# Nanobody replacements at the interface with a GAF domain-containing protein

The target was a GAF domain-containing protein from Roseobacteraceae.

Target sequence: MTDTTQVLAKFTNSLSAATSEEGAFDALCTLIKATVGAKLFTIMSSDTDVMVSRRAYTDDAVNYPTSGEKPIKLDRWFDQVLTRQEAFVSNTLADIDTVFPDAELIGKLGCGSVVNLPLIVGGKVIATMNILHEEGYYTPERVALIHDKLRLPAMATCAVAMLLRD

Starting nanobody (both chains numbered sequentially): QVQLVETGGGLVQPGGSLKLSCAASGSSVSDYVMGWYRQAPGKQRELVATMSKNGRTYSEDSVKGRFTISRDNAKNTVYLQMNSLKPEDTAVYYCNAVDNNRGIKDYWGQGTQVTVSS

The predicted pose of the binder on its target:
């Protein structure tokens, strides 16, 4: 088992050295893959002052490119993640298909589980960290690791990214 | 809490203009992220335009350049100026107020019908 403390120290050094939004999220992506694991890692930046979001970071630019701003849809997922500020977790492709229009692509990428973690600064959700893996991958133990050890690094990364964003 | 009432909807010819009003009571419009949404028959409700507490605006691409959100704090009212109207703009238009502190709480008006038809 990889020592989470050691990889967090490496993350801290990488984040401190980052000079761009992308560099900051690269550091987080590396941490996540070295700890809880992810086949796909993206950041959706949210601006609830005007109710828009954009994909600010991706580790798969071919299938999930970064984007410009688009309206936040006021649906069941929005209520859970942005309104109640609760993580969304699904471990089957069938459940993902009930919420996300891209379930077919997700399946083709070898994924069938997802965590959408709201990242909160100043009482507002400013981003979601979105990680995907095989069906059944995000067990209660992995979800606990995210909440206990990885939420603070993710929040810190978002704050650094905001400062480095031109 | 805030109560919202939309007015100004109606029937207009393509290429025409309308100005919608959203009168607020109970709270100041400047304490909220104010927005206009619309819902056409058989479609999901969609965002049209928003204004932040400090006046920054966003408009959806389909209406950018044609629709302008504004507010008058003295009248406690938010407006949607709609120019160059098209048949696809036909919808019920809703005013929305969002309190975005410590989670999101939102408030809706009852809507006003806009019909663009020759």
């Amino acid at each position: 088992m990889t020592d989470t403390t050691q990889v967090l120290a490496k993350f801290t050094n990488s984040l401190s050295a980052a000079t761009s939004e992308e560099g900051a999220f690269d550091a987080l992506c590396t941490l996540i893959k070295a700890t809880v694991g992810a086949k796909l890692f993206t950041i959706m930046s949210s601006d609830t002052d005007v109710m828009v979001s954009r994909r600010a970071y991706t580790d798969d630019a071919v299938n999930y490119p970064t984007s410009g701003e688009k309206p936040i849809k006021l649906d069941r997922w929005f209520d859970q993640v942005l309104t109640r500020q609760e993580a969304f977790v699904s471990n089957t492709l069938a459940d993902i298909d009930t919420v996300f229009p891209d379930a077919e692509l997700i399946g083709k990428l070898g994924c069938g589980s997802v965590v959408n973690l709201p990242l909160i600064v100043g009482g507002k959700v400013i981003a979601t960290m979105n990680i995907l893996h095989e069906e059944g991958y995000y067990t209660p133990e992995r979800v606990a690791l995210i909440h206990d050890k990885l939420r603070l690094p993710a929040m810190a990364t978002c704050a650094v990214a905001m400062l480095l964003r031109d | 809490q805030v109560q919202l009432v939309e007015t100004g909807g109606g029937l207009v010819q393509p290429g025409g203009s309308l100005k919608l009003s959203c009168a607020a009571s109970g709270s100041s419009v400047s304490d909220y992220v104010m927005g206009w949404y619309r819902q056409a028959p058989g479609k999901q409700r969609e965002l049209v335009a928003t204004m932040s507490k400090n006046g920054r605006t966003y408009s959806e691409d389909s209406v950018k350049g044609r629709f302008t959100i504004s507010r008058d704090n003295a009248k406690n009212t938010v407006y949607l100026q709609m120019n160059s109207l098209k048949p696809e703009d036909t919808a019920v238009y809703y005013c929305n107020a969002v309190d975005n502190n410590r989670g999101i709480k939102d408030y809706w008006g009852q809507g006003t019908q806009v019909t663009v038809s020759s």

Every structure and binding effect described here was predicted by computation, not measured.

## Polar residues of CDR3 and CDR2

When Asn101Asp was made in CDR3, predicted recognition of the target deteriorated sharply. Asn101 had only grazed the target's Gly122 and Gly123, and the variant could not be placed reliably. The added charge may have been unwelcome, but such faint contacts did not explain the size of the loss.

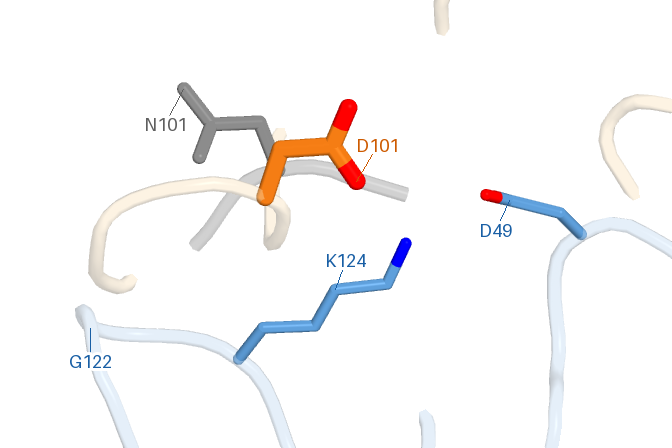
Asn101Asp near target Asp49, Gly122 and Lys124, with the old side chain gray, the new one orange and target residues blue, as in all close-ups. These views use one predicted model apiece and draw its polar contacts as dashes; the text goes by what most predictions agree on, which may be fewer bonds.

The Asn100Asp variant lost much of its predicted affinity. Asn100 had hydrogen-bonded to the target's Thr48 and Asp49 and rested against Lys124, whereas the variant had no dependable binding mode. Aspartate lacks the amide's hydrogen-bond donor and would probably be repelled by Asp49.

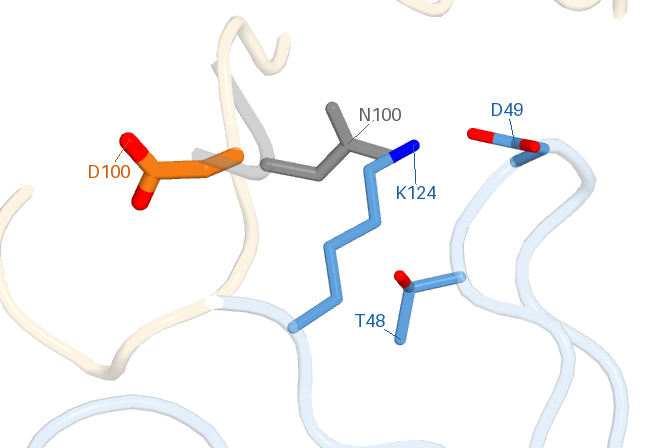
Asn100Asp laid onto the earlier design's pose, with target Thr48, Asp49 and Lys124.

Arg56His, in CDR2, fell far short of the best design so far in predicted binding. Arg56 had formed a salt bridge with the target's Asp47 and lain against Val50. The variant's position was uncertain, plausibly because histidine is too short and too rarely charged to keep that bridge.

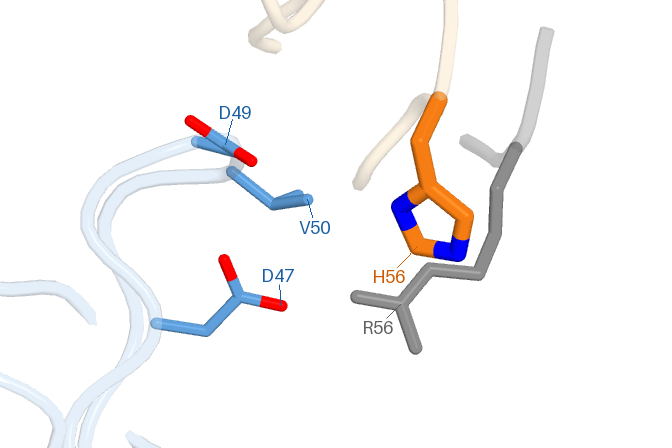
Arg56His with target Asp47, Asp49 and Val50.

For the variant combining Asn100Ser, Arg102Tyr and Gly103Pro, computed affinity declined steeply, and no trustworthy complex emerged. Besides the bonds of Asn100, this step put at risk the backbone hydrogen bonds from Arg102 and Gly103 to the target's Gly123. Serine has less reach and proline lacks a backbone NH, but their effects could not be separated.

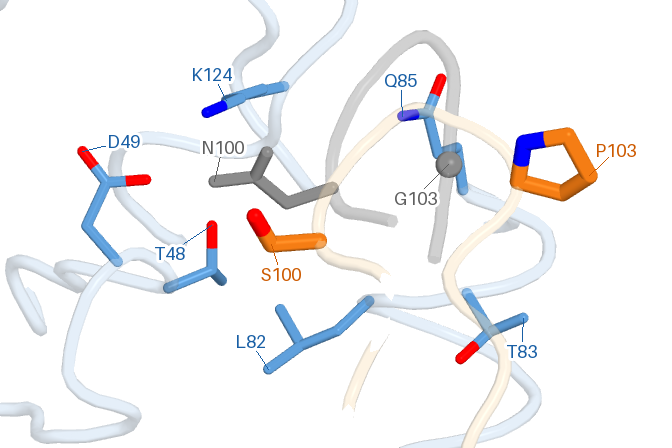
Asn100Ser and Gly103Pro with target Thr48, Asp49, Gln85 and Lys124.

Once Ser52Tyr was in CDR2, predicted affinity was far lower. The small serine had sat against the target's Asp49. The tyrosine variant found no reliable placement, which suggested too little room for a ring.

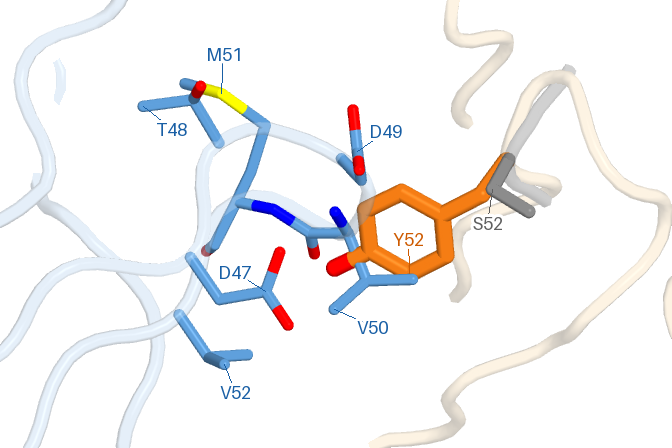
Ser52Tyr laid onto the earlier design's pose, with target Asp47 through Val52.

## CDR3 and its neighbouring loops

With Ile104Leu applied, modelled binding was reduced. Leucine touched the target's Thr48, Phe78 and Leu82 just as isoleucine had, but the binder's Gly103 lost its backbone bond to target Gly123. The different branching may have shifted the loop without adding compensating contact.

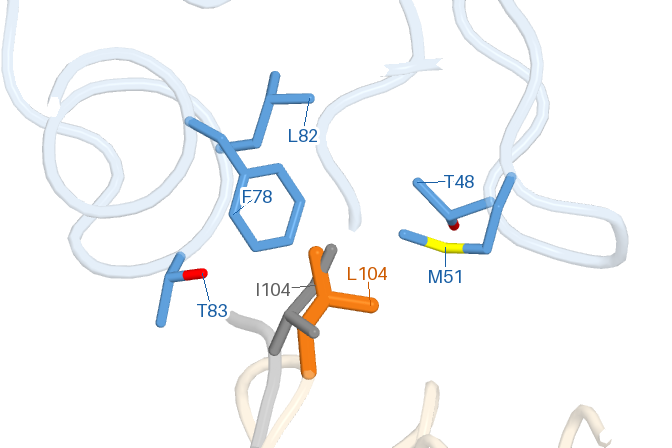
Ile104Leu with target Thr48, Phe78 and Leu82.

When Val33Ile, Arg56Leu, Thr57Asp and Gly103Tyr were made together, predicted recognition worsened greatly, leaving the pose unresolved. Val33, in CDR1, had contacted the target's Asp49, Thr57 had brushed Val50, and Gly103 had bonded to Gly123. Leucine could not reproduce the Arg56 salt bridge, a likely contributor given the histidine result.

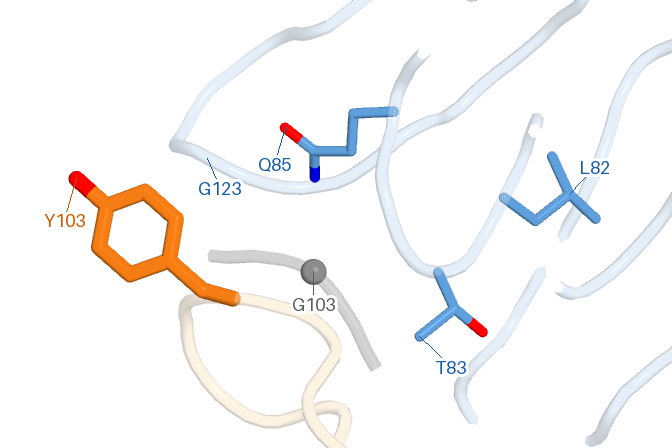
Gly103Tyr with target Leu82, Thr83, Gln85 and Gly123.

The variant carrying Val33Leu, Ser52Gly, Val98Met and Gly103Met lost considerable predicted affinity and could not be positioned with confidence. Both Val33 and Ser52 had lain against the target's Asp49, while Val98 had skimmed Met51. Reshaping this close fit may have mattered, as may enlarging Gly103, but no cause was isolated.

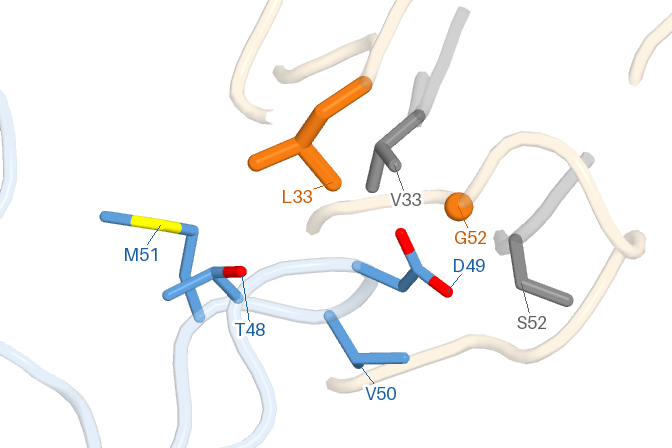
Val33Leu and Ser52Gly with target Thr48, Asp49, Val50 and Met51.

The set Lys53Pro, Gly103Glu, Ile104Phe and Asp106Leu far outperformed the best design so far in predicted binding and was carried forward. Phe104 kept the target's Thr48 and Phe78 as partners and exchanged Leu82 for Met51 and Thr83. Leu106 settled against target Leu74 and Phe78, where aspartate had scarcely reached Leu74. Glu103 gave up the Gly123 bond and only brushed Thr83, and position 53 remained without steady contact. Fuller coverage of a nonpolar patch was a plausible explanation, though the credit belonged to the set.

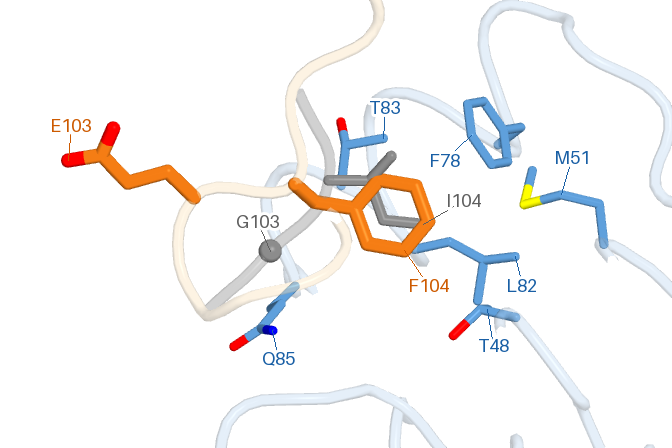
Ile104Phe and Gly103Glu with target Thr48, Met51, Phe78 and Thr83.

For the Lys105Glu variant, predicted affinity declined. Neither side chain touched the target consistently, so the contacts offered no explanation. The charge reversal may have acted at longer range.

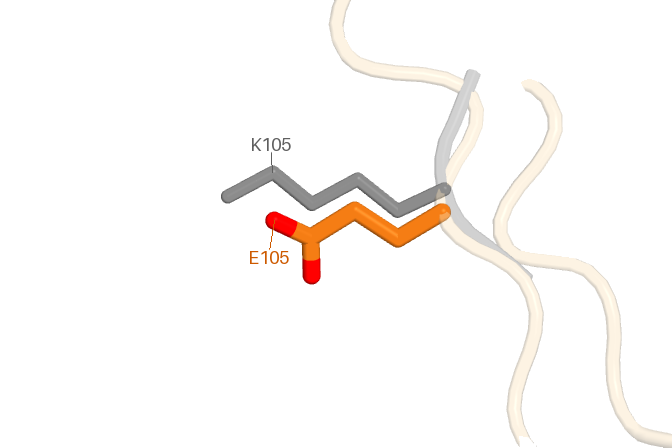
Lys105Glu, with no target residue close enough to be drawn.

## The CDR2 face

Once Val33Asn, Thr50Pro, Tyr58Phe and Leu106Met were in the sequence, computed affinity was much lower and the binding mode unclear. The binder's Thr50 had hydrogen-bonded to the backbone of target Val50, which proline cannot do. Tyr58 had rested on target Val52 and Pro71, Val33 on Asp49, and Leu106 on Leu74 and Phe78, so several sites could have suffered.

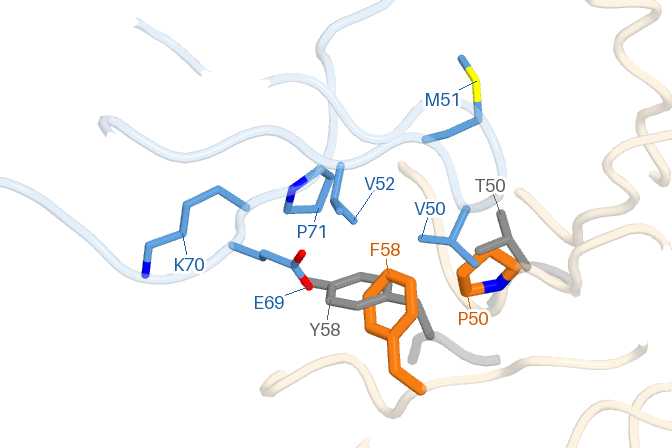
Tyr58Phe and Thr50Pro laid onto the earlier design's pose, with target Val50, Val52 and Pro71.

With Thr50Val, Arg56Val and Tyr58His applied, predicted binding was greatly reduced, and no credible pose remained. The valines removed the hydroxyl at position 50 and the charge that had paired with target Asp47, while histidine offered Val52 and Pro71 a smaller ring. These losses may have compounded.

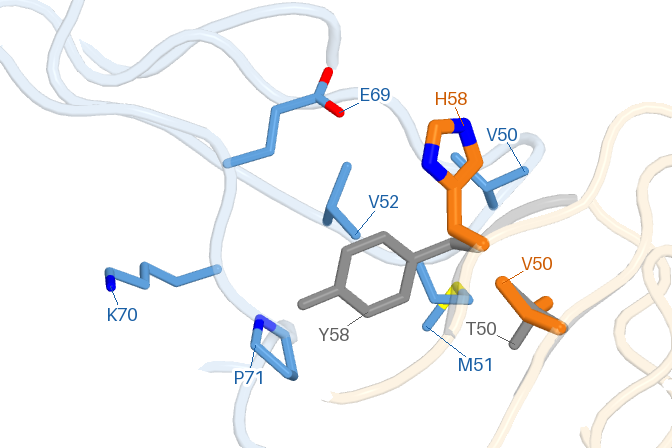
Tyr58His and Thr50Val laid onto the earlier design's pose, with target Val50, Val52 and Pro71.

## The CDR3 tip and outlying positions

When Ser30Thr, Asn101Leu and Arg102Gly were made, predicted recognition improved, and the variant became the best design so far. Arg102 had by then only grazed the target's Thr83, whereas Gly102 bonded through its backbone to Gln85 and Gly123. Leu101 lay more fully against Gly123 than asparagine had, and Asn100 gained close contact with target Thr48 and Lys124. Position 30 still made no lasting contact. Glycine's flexibility may have let the loop seat better, although it was not tested alone.

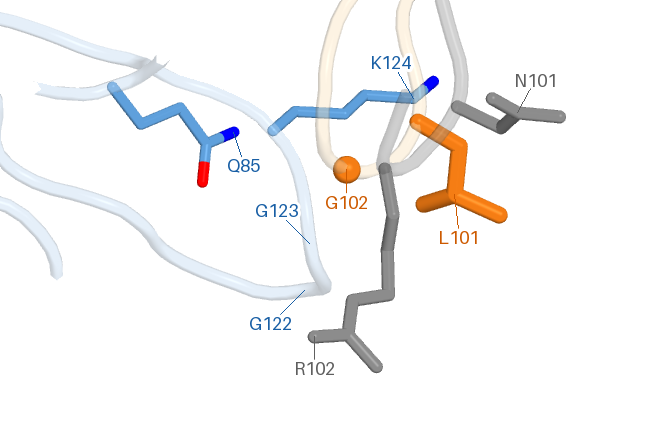
Arg102Gly and Asn101Leu with target Gln85, Gly122, Gly123 and Lys124.

The variant with Thr50Pro, Gly102Ala, Glu103Leu and Leu106Phe suffered a large loss of predicted affinity and had no dependable placement. Proline again removed the hydroxyl at position 50, and alanine may have restricted the backbone that bonded to target Gln85 and Gly123. The contacts of Glu103 with target Arg84 and of Leu106 with Phe78 were also at stake.

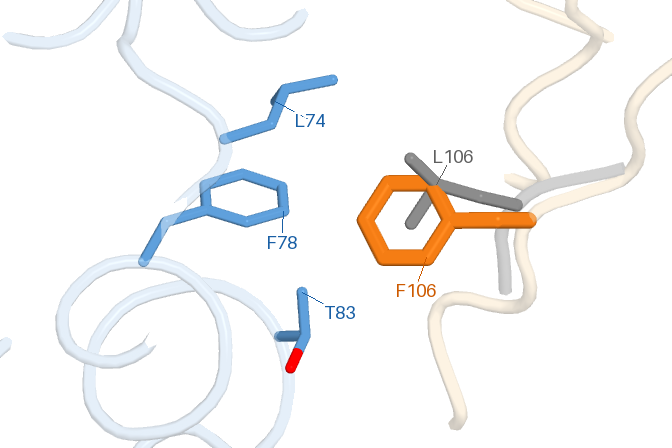
Leu106Phe laid onto the earlier design's pose, with target Leu74, Phe78 and Thr83.

Phe104Met outperformed the best design so far in modelled binding and was retained. Methionine kept contact with the target's Thr48, Phe78 and Thr83, including a backbone hydrogen bond to Thr83 that Phe104 had also made, but no longer touched Met51. The contacts did not account for the gain; a long, flexible side chain may simply have fitted with less strain.

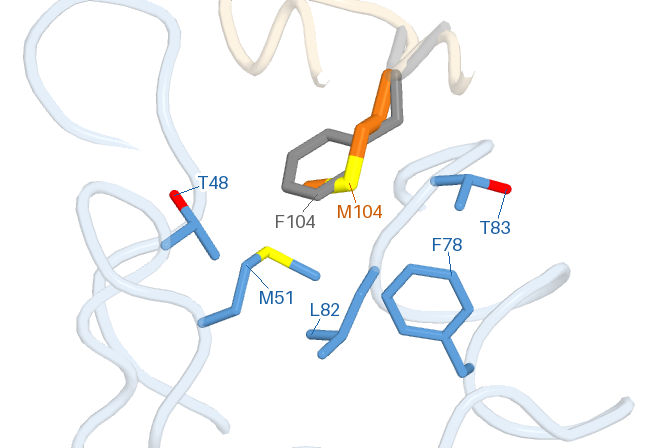
Phe104Met with target Thr48, Met51, Phe78 and Thr83.

For the variant combining Leu101Ser, Gly102Arg, Glu103Gly and Leu106Val, predicted affinity fell sharply. Positions 101 to 103 lost their steady contacts with the target's Lys124, Gly123, Gln85 and Arg84. Met104 also lost its bond to target Thr83, and Tyr58 its contact with Val50. Val106 touched Leu74 as well as Phe78, so release of the loop tip seemed the likelier cause.

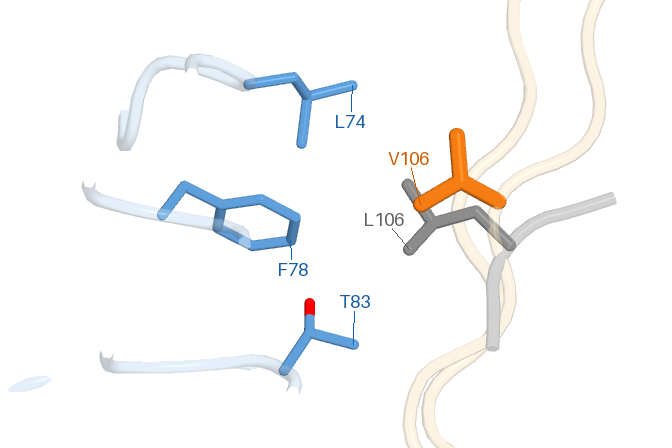
Leu106Val with target Leu74, Phe78 and Thr83.

Once Thr57Phe was in CDR2, predicted affinity was essentially unchanged, and the replacement was not kept. Like threonine, phenylalanine only skimmed the target's Val50. A new contact between framework Leu47 and target Met51 brought no evident benefit.

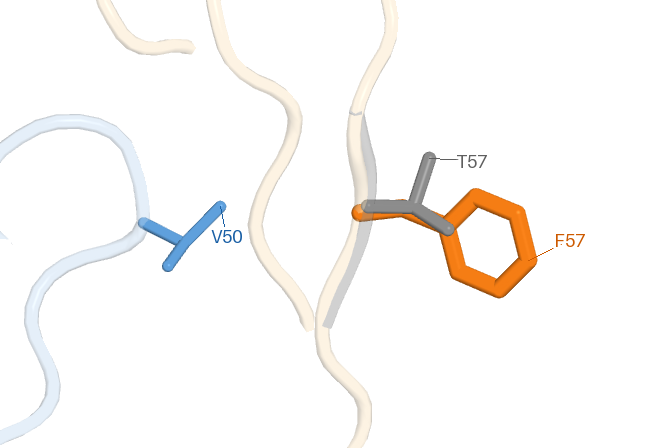
Thr57Phe with target Val50.

## The assembled interface

The best design overall carried Ser30Thr, Lys53Pro, Asn101Leu, Arg102Gly, Gly103Glu, Ile104Met and Asp106Leu. It had a confidently modelled interface and far better predicted binding than the starting nanobody.

Final sequence: QVQLVETGGGLVQPGGSLKLSCAASGSSVTDYVMGWYRQAPGKQRELVATMSPNGRTYSEDSVKGRFTISRDNAKNTVYLQMNSLKPEDTAVYYCNAVDNLGEMKLYWGQGTQVTVSS

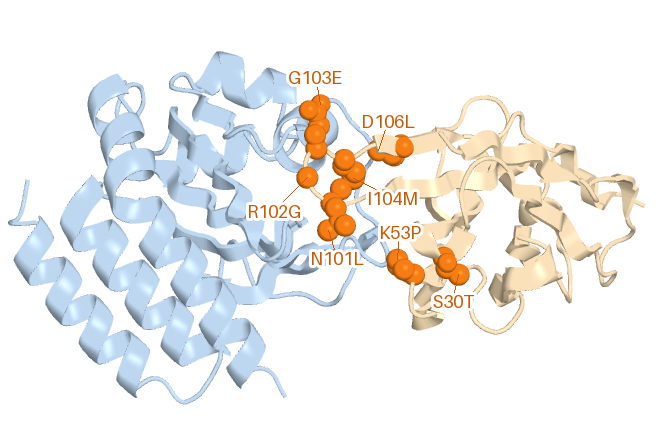
The final complex, with the target pale blue, the binder pale orange and side chains that differ from the start as orange spheres.

At the target's Asp47–Val50 segment, the predictions favored the original binder residues: positively charged Arg56 for Asp47, the neutral amide of Asn100 for Thr48 and Asp49, and small Ser52 beside Asp49. Thr50, Val33 and Tyr58 also appeared worth keeping, though they were changed only in combination. Framework Tyr37 and Trp108 covered target Leu74, and Leu47 met Pro71, but none was varied.

In CDR3, the predictions favored nonpolar side chains facing target Phe78, with methionine preferred at 104 and leucine at 106. They also favored, as parts of larger sets, Leu101 against target Lys124, a flexible Gly102 bonding to Gln85 and Gly123, and Glu103 beside Arg84. They disfavored acidic residues at 100, 101 and 105, a bulky ring at 52, leucine at 104, and any loss of the arginine at 56.